The target is an SDR family oxidoreductase from an unclassified Helicobacter.

Target sequence: MLTKWGGGIENFIHCGGEAIFGPIRYFDYNQSIKSFNINFFSCCEIIATLLKKPNKPHLKNIILISSISALRGYKGSSIYGASKACLDSLTRSLCDELSPQIKINSIILGNIPTKATAQLEMQKPPPSGEGKCEDVSALVDFLLSSGYLSGQNIVLDGGRSSIGN

Starting binder sequence: DKVIIIAIKDEDDEDDDDEDDGFYLVPKKYKDPDGKERRDLLFYFGKGNATASLLKKIRKALEELLESN

Every structure and change in binding described here was predicted by computer, and none was measured experimentally.

## Step 1: I4L

Ile4, in the binder's first strand, had no steady contact with the target. Replacing it with leucine left predicted binding essentially unchanged. Leu4 made no lasting contact either, so the swap between similar hydrophobic side chains probably mattered little to the interface. The starting design remained the parent.

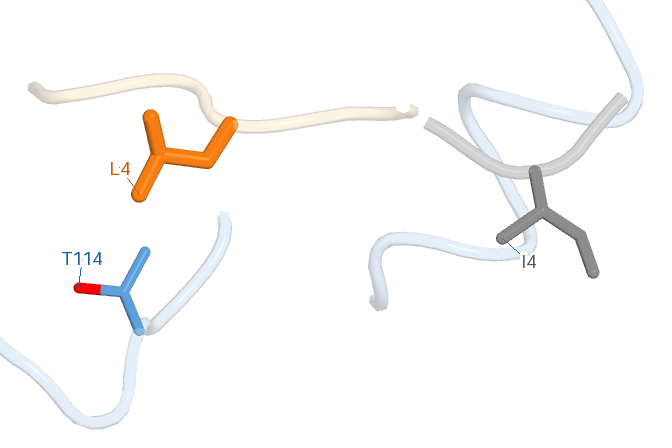
I4L near target Thr114, with the old binder overlaid on the new pose, the old side chain in gray, the new one in orange and the target's residues in blue. Here and below, any dashes link polar atoms that lie close in one sampled model; the description keeps to bonds found in a majority of the models.

## Step 2: K28R

Lys28, in the binder's second strand, only grazed target Trp5. With arginine there, the modelled interaction got much stronger, and this design became the parent.

Arg28 itself had no steady target contact. Instead, binder Arg38 gained hydrogen bonds to target Ser145 and the backbone of target Asp141. The benefit may have come from a shift in how the binder sat, although the contacts do not show how the mutation caused it.

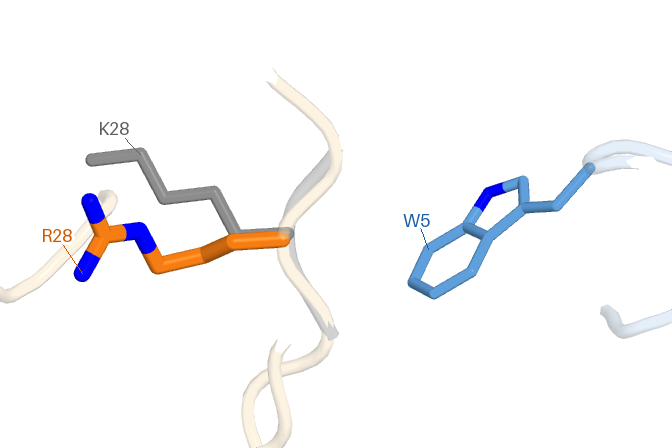
K28R, shown with target Trp5.

## Step 3: F45S

Phe45, in the binder's third strand, packed against target Ile38 and shared a backbone hydrogen bond with target Gly16. The predicted effect of serine was neutral, and the parent stayed.

Ser45 lay against target Gly17 and Ile38, without the bond to Gly16. Binder Phe43 and Leu54 picked up contact with Ile38 as binder Ala50 lost it, so neighbors may have compensated for the missing ring.

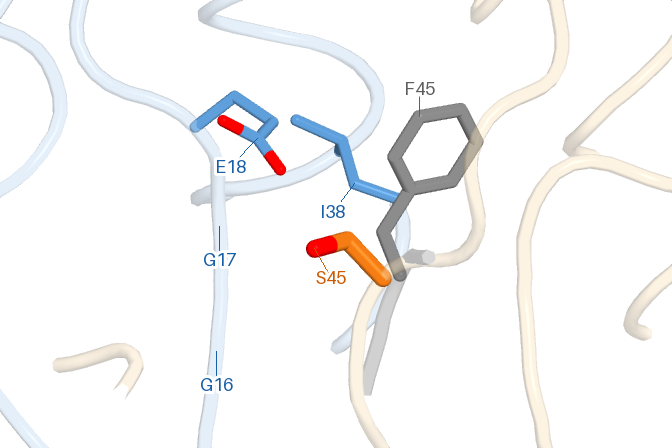
F45S, shown with target Gly16, Gly17, Glu18 and Ile38.

## Step 4: P27F

Pro27, in the binder's second strand, rested against target Trp5. Phenylalanine was predicted to improve binding and joined K28R in the new parent.

Phe27 reached both Trp5 and Ile9 of the target, and its broad ring probably covered this hydrophobic patch better than proline could. In the binder's helix, Leu66 also gained contact with Ile9, and Glu63 formed a salt bridge with target Lys52.

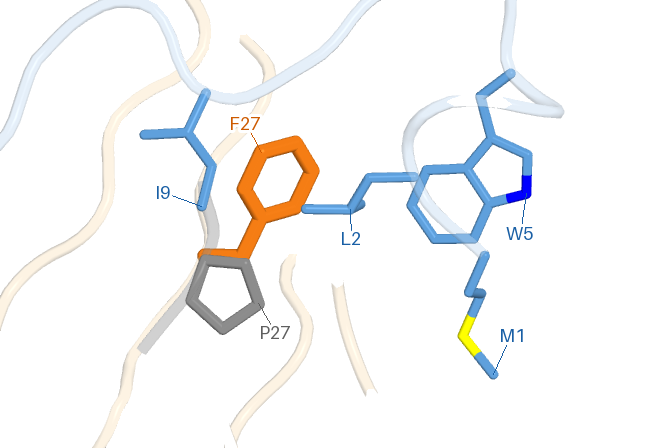
P27F, shown with target Met1, Leu2, Trp5 and Ile9.

## Step 5: Y44S

Tyr44, in the binder's third strand, made only glancing contact with target Cys15 and Gly16. The serine variant was expected to be a much weaker binder and was set aside.

Ser44 had no steady target contact, and binder Arg38, Arg39 and Phe45 lost hydrogen bonds to the target's backbone. Tyrosine may have supported the strand's position, a reminder that a residue can matter while hardly touching the target.

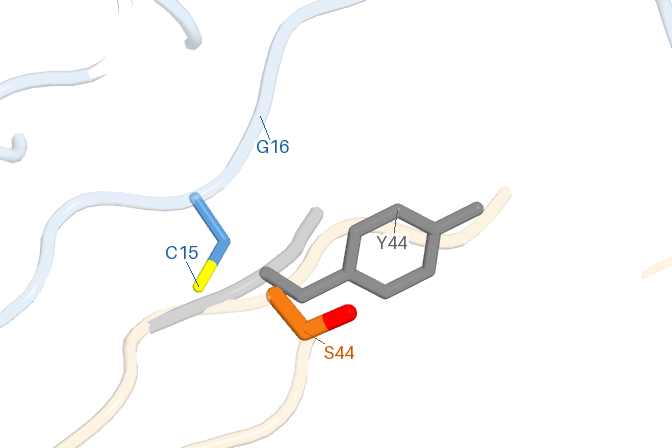
Y44S, shown with target Cys15 and Gly16.

## Step 6: T51S

Thr51, in the loop before the binder's helix, brushed target Asn37. Serine made no appreciable difference to the modelled interaction and was not kept.

Ser51 brushed the same residue, suggesting that threonine's methyl group contributed little. Binder Asn49 gained a hydrogen bond to target Lys34, while the salt bridge from binder Glu63 disappeared.

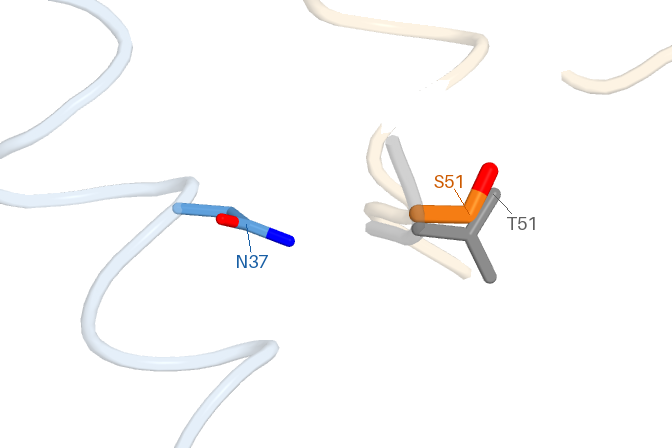
T51S, shown with target Asn37.

## Step 7: A50R

Ala50, in the same binder loop, packed against target Lys34 and Ile38, and its backbone hydrogen-bonded to target Asn37. Arginine was predicted to impair binding severely, so alanine stayed.

Arg50 formed a salt bridge with target Glu18 and still touched Lys34, but gave up Ile38 and Asn37. Binder Phe45 also lost its backbone bond to target Gly16. The long side chain probably disturbed a close fit, at a cost the new charge pair could not repay.

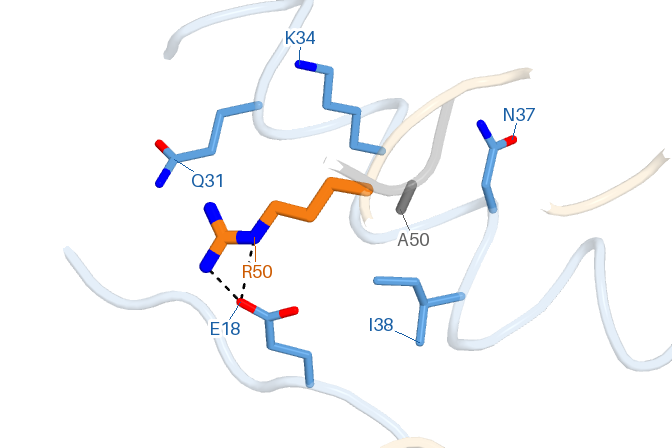
A50R, shown with target Glu18, Gln31, Lys34, Asn37 and Ile38.

## Step 8: A50L

Binder Ala50, nestled against target Lys34, Asn37 and Ile38, was next changed to leucine. The modelled interaction got weaker, and the parent was retained.

Leu50 kept the hydrogen bond to Asn37 and packed against Asn37 and Ile38, but the bond between binder Phe45 and target Gly16 was again lost. Since a charged and a hydrophobic replacement both disrupted it, size was the likely shared problem.

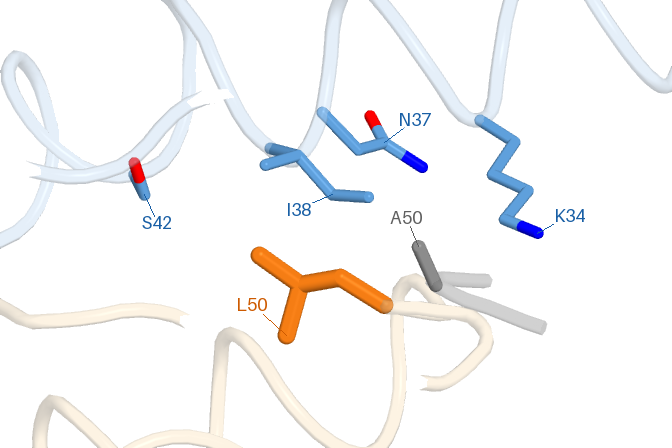
A50L, shown with target Lys34, Asn37, Ile38 and Ser42.

## Step 9: E63D

Glu63, in the binder's helix, formed a salt bridge with target Lys52. Predicted binding was about the same with aspartate, and the parent kept glutamate. Asp63 preserved the bridge, probably because the flexible lysine could meet an acid of either length.

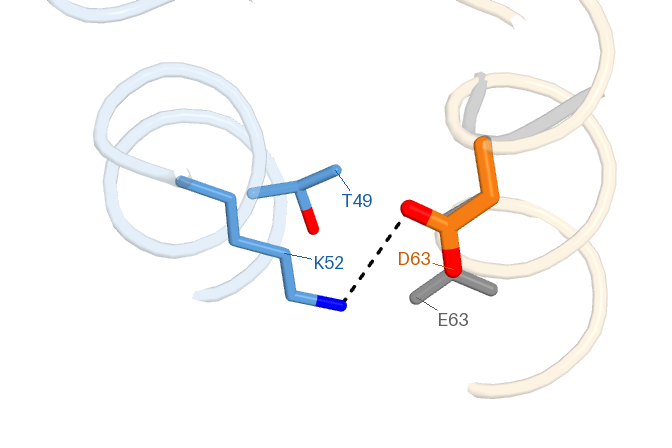
E63D, shown with target Thr49 and Lys52.

## Step 10: N49G

Asn49, in the binder's loop, lightly touched target Lys34. The predicted effect of glycine was negative, and the mutation was dropped.

Gly49 skimmed target Lys34 and Ile38. Binder Ala50 lost its packing on Lys34, and binder Phe45 its backbone bond to target Gly16. Glycine allows more backbone conformations, which may have loosened the loop and the adjoining strand.

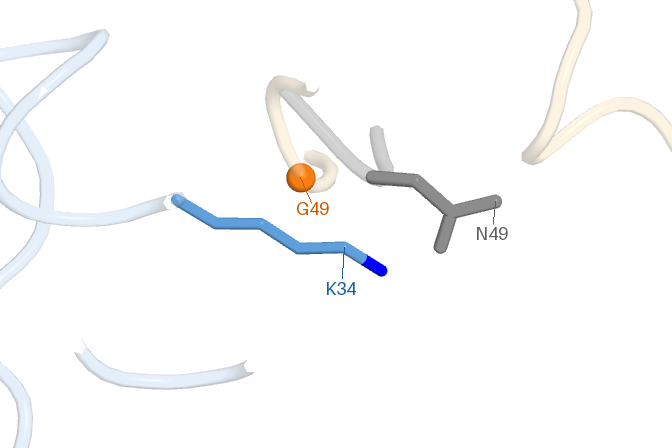
N49G, shown with target Lys34.

## Step 11: F45S

Serine was tried again at binder position 45, now in a parent carrying P27F as well as K28R. Phe45 still packed against target Ile38 and bonded to the backbone of target Gly16. This time the variant was expected to be a stronger binder, and it became the parent.

Ser45 packed against Gly16 and hydrogen-bonded to the backbone of target Gly17, while binder Phe43 took over the backbone bond to Gly16. A small polar side chain plausibly suited this glycine-rich loop, whose backbone is accessible. These hydrogen bonds had not appeared in step 3, so the mutation's value apparently depended on the rest of the binder.

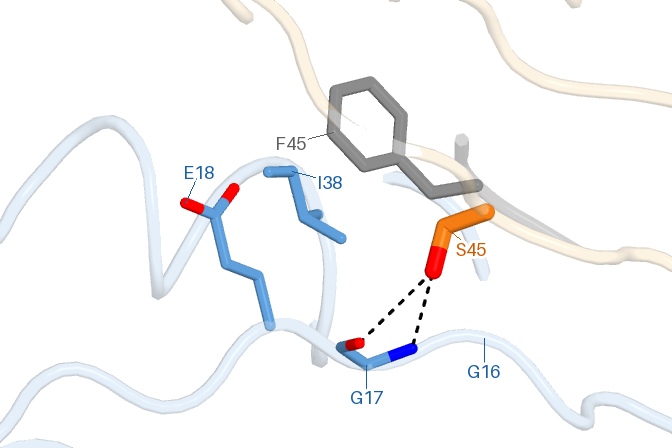
F45S, shown with target Gly16, Gly17, Glu18 and Ile38.

## Step 12: L65E

Leu65, late in the binder's helix, sat at the fringe of target Trp5 and Ile9. Glutamate weakened the modelled interaction and was not carried forward.

Glu65 only grazed target Leu2, Lys4 and Trp5, forming no salt bridge, and binder Phe43 and Ser45 lost their contacts with target Gly16. An unpaired charge beside a hydrophobic patch may have unsettled the fit.

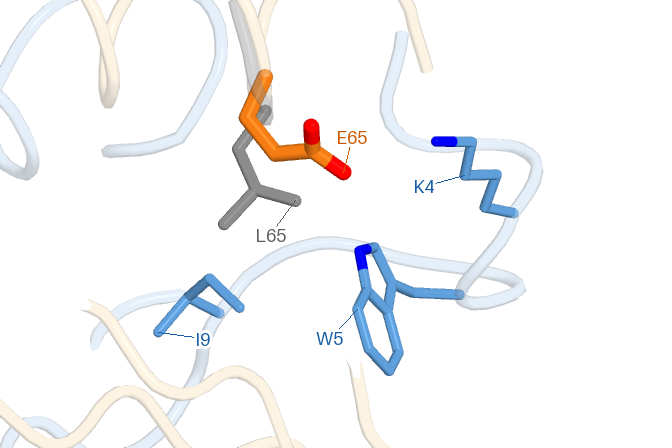
L65E, shown with target Lys4, Trp5 and Ile9.

## Step 13: D40Y

Asp40, in the binder's third strand, hydrogen-bonded to target Asn11 and packed against target Ile13. Tyrosine had a strongly negative predicted effect, leaving the parent in place.

Tyr40 packed against target Asn11, Ile13 and Leu144 but lacked the hydrogen bond. Binder Arg38 also lost its salt bridge and hydrogen bond to target Asp141. The ring probably crowded Arg38, trading well-placed polar interactions for less useful packing.

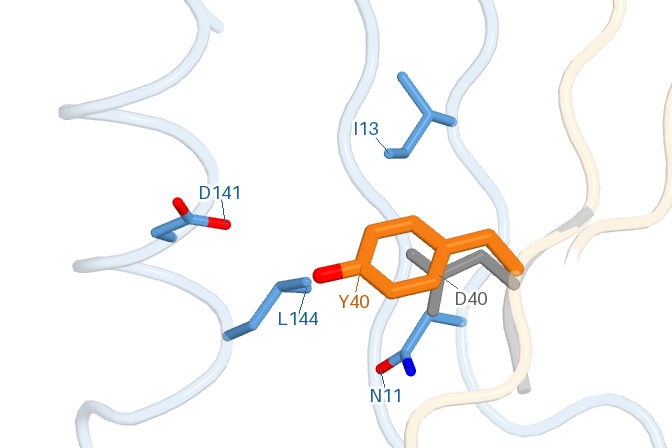
D40Y, shown with target Asn11, Ile13, Asp141 and Leu144.

## Step 14: L66F

Leu66, near the end of the binder's helix, touched target Ile9 and Asn55. Phenylalanine was predicted to impair binding, so leucine remained.

Phe66 kept those contacts and added target Leu2, Thr49 and Pro54. However, binder Leu42, Phe43 and Ser45 lost packing against target Cys15, Phe12 and Gly16, respectively. The larger ring may have won local contact by displacing the third strand.

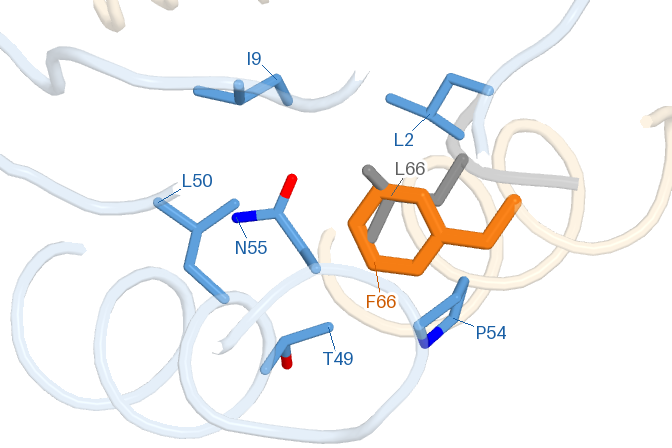
L66F, shown with target Leu2, Ile9, Thr49, Leu50, Pro54 and Asn55.

## Step 15: R38I

Arg38, in the binder's third strand, formed a salt bridge with target Asp141, hydrogen-bonded to that residue's backbone and to target Ser145, and lay against target Leu144. With isoleucine, the modelled interaction became far weaker, and the parent stood.

Ile38 of the binder barely reached target Glu10 and Asn11. Short and uncharged, it could reproduce none of arginine's polar bonds, which likely explains the loss. A new salt bridge from binder Lys36 to Glu10 did not compensate.

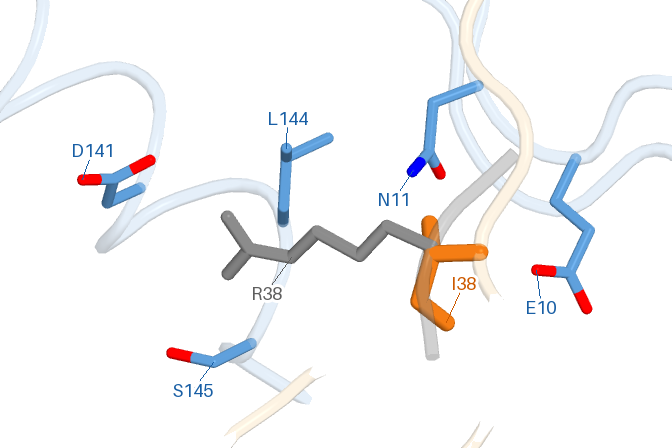
R38I, shown with target Glu10, Asn11, Asp141, Leu144 and Ser145.

## Step 16: F27M

Binder Phe27 covered target Trp5 and Ile9. The methionine variant was expected to be a weaker binder and was not adopted.

Met27 touched Trp5 alone, as proline had, and binder Ser45 lost its packing on target Gly16. All the residues tried at position 27 were nonpolar, so phenylalanine's advantage probably lay in a shape that also reached Ile9.

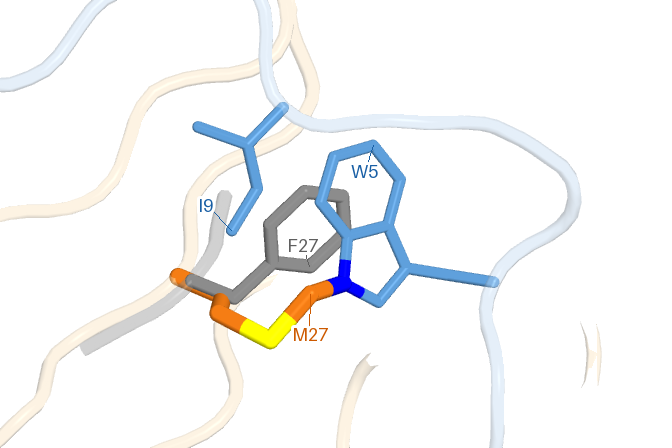
F27M, shown with target Trp5 and Ile9.

## The final design and what the target favors

The best design was the parent from step 11, P27F/K28R/F45S. It had a confidently modelled interface and was predicted to bind much more strongly than the starting design.

Final binder sequence: DKVIIIAIKDEDDEDDDDEDDGFYLVFRKYKDPDGKERRDLLFYSGKGNATASLLKKIRKALEELLESN

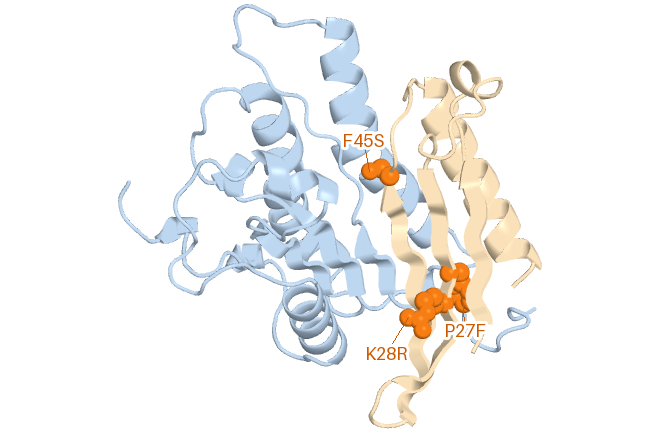
The final complex, with the target in pale blue, the binder in pale orange and the side chains changed by P27F/K28R/F45S as orange spheres.

The predictions favor a binder strand, Arg39 to Phe43, paired backbone to backbone with target Glu10 to Gly16. Binder Leu41 and Phe43 supply hydrophobic packing around target Phe12. Alongside, the binder's helix lays Leu55, Ile58 and Leu62 on target Phe41, Ser42, Ile46, Thr49 and Leu50, while binder Arg59 pairs with target Glu45. These residues were not mutated, so their importance is inferred from contacts alone.

Among the binder positions tested, the predictions favor arginine at 38 to reach target Asp141 and Ser145, aspartate at 40 for target Asn11, and an aromatic ring at 27 over target Trp5 and Ile9. They also favor alanine at 50, leucines at 65 and 66 and, in the final background, serine at 45 beside the target's glycine loop. Either acid serves at 63. Arg28, Tyr44 and Asn49 appear to help indirectly.

The changes to avoid are added bulk at binder positions 40, 50 and 66, a negative charge at 65, and trimming the side chains at 38, 44 or 49. In these models, extra local contacts often failed to pay when the third strand lost part of its hold on the target.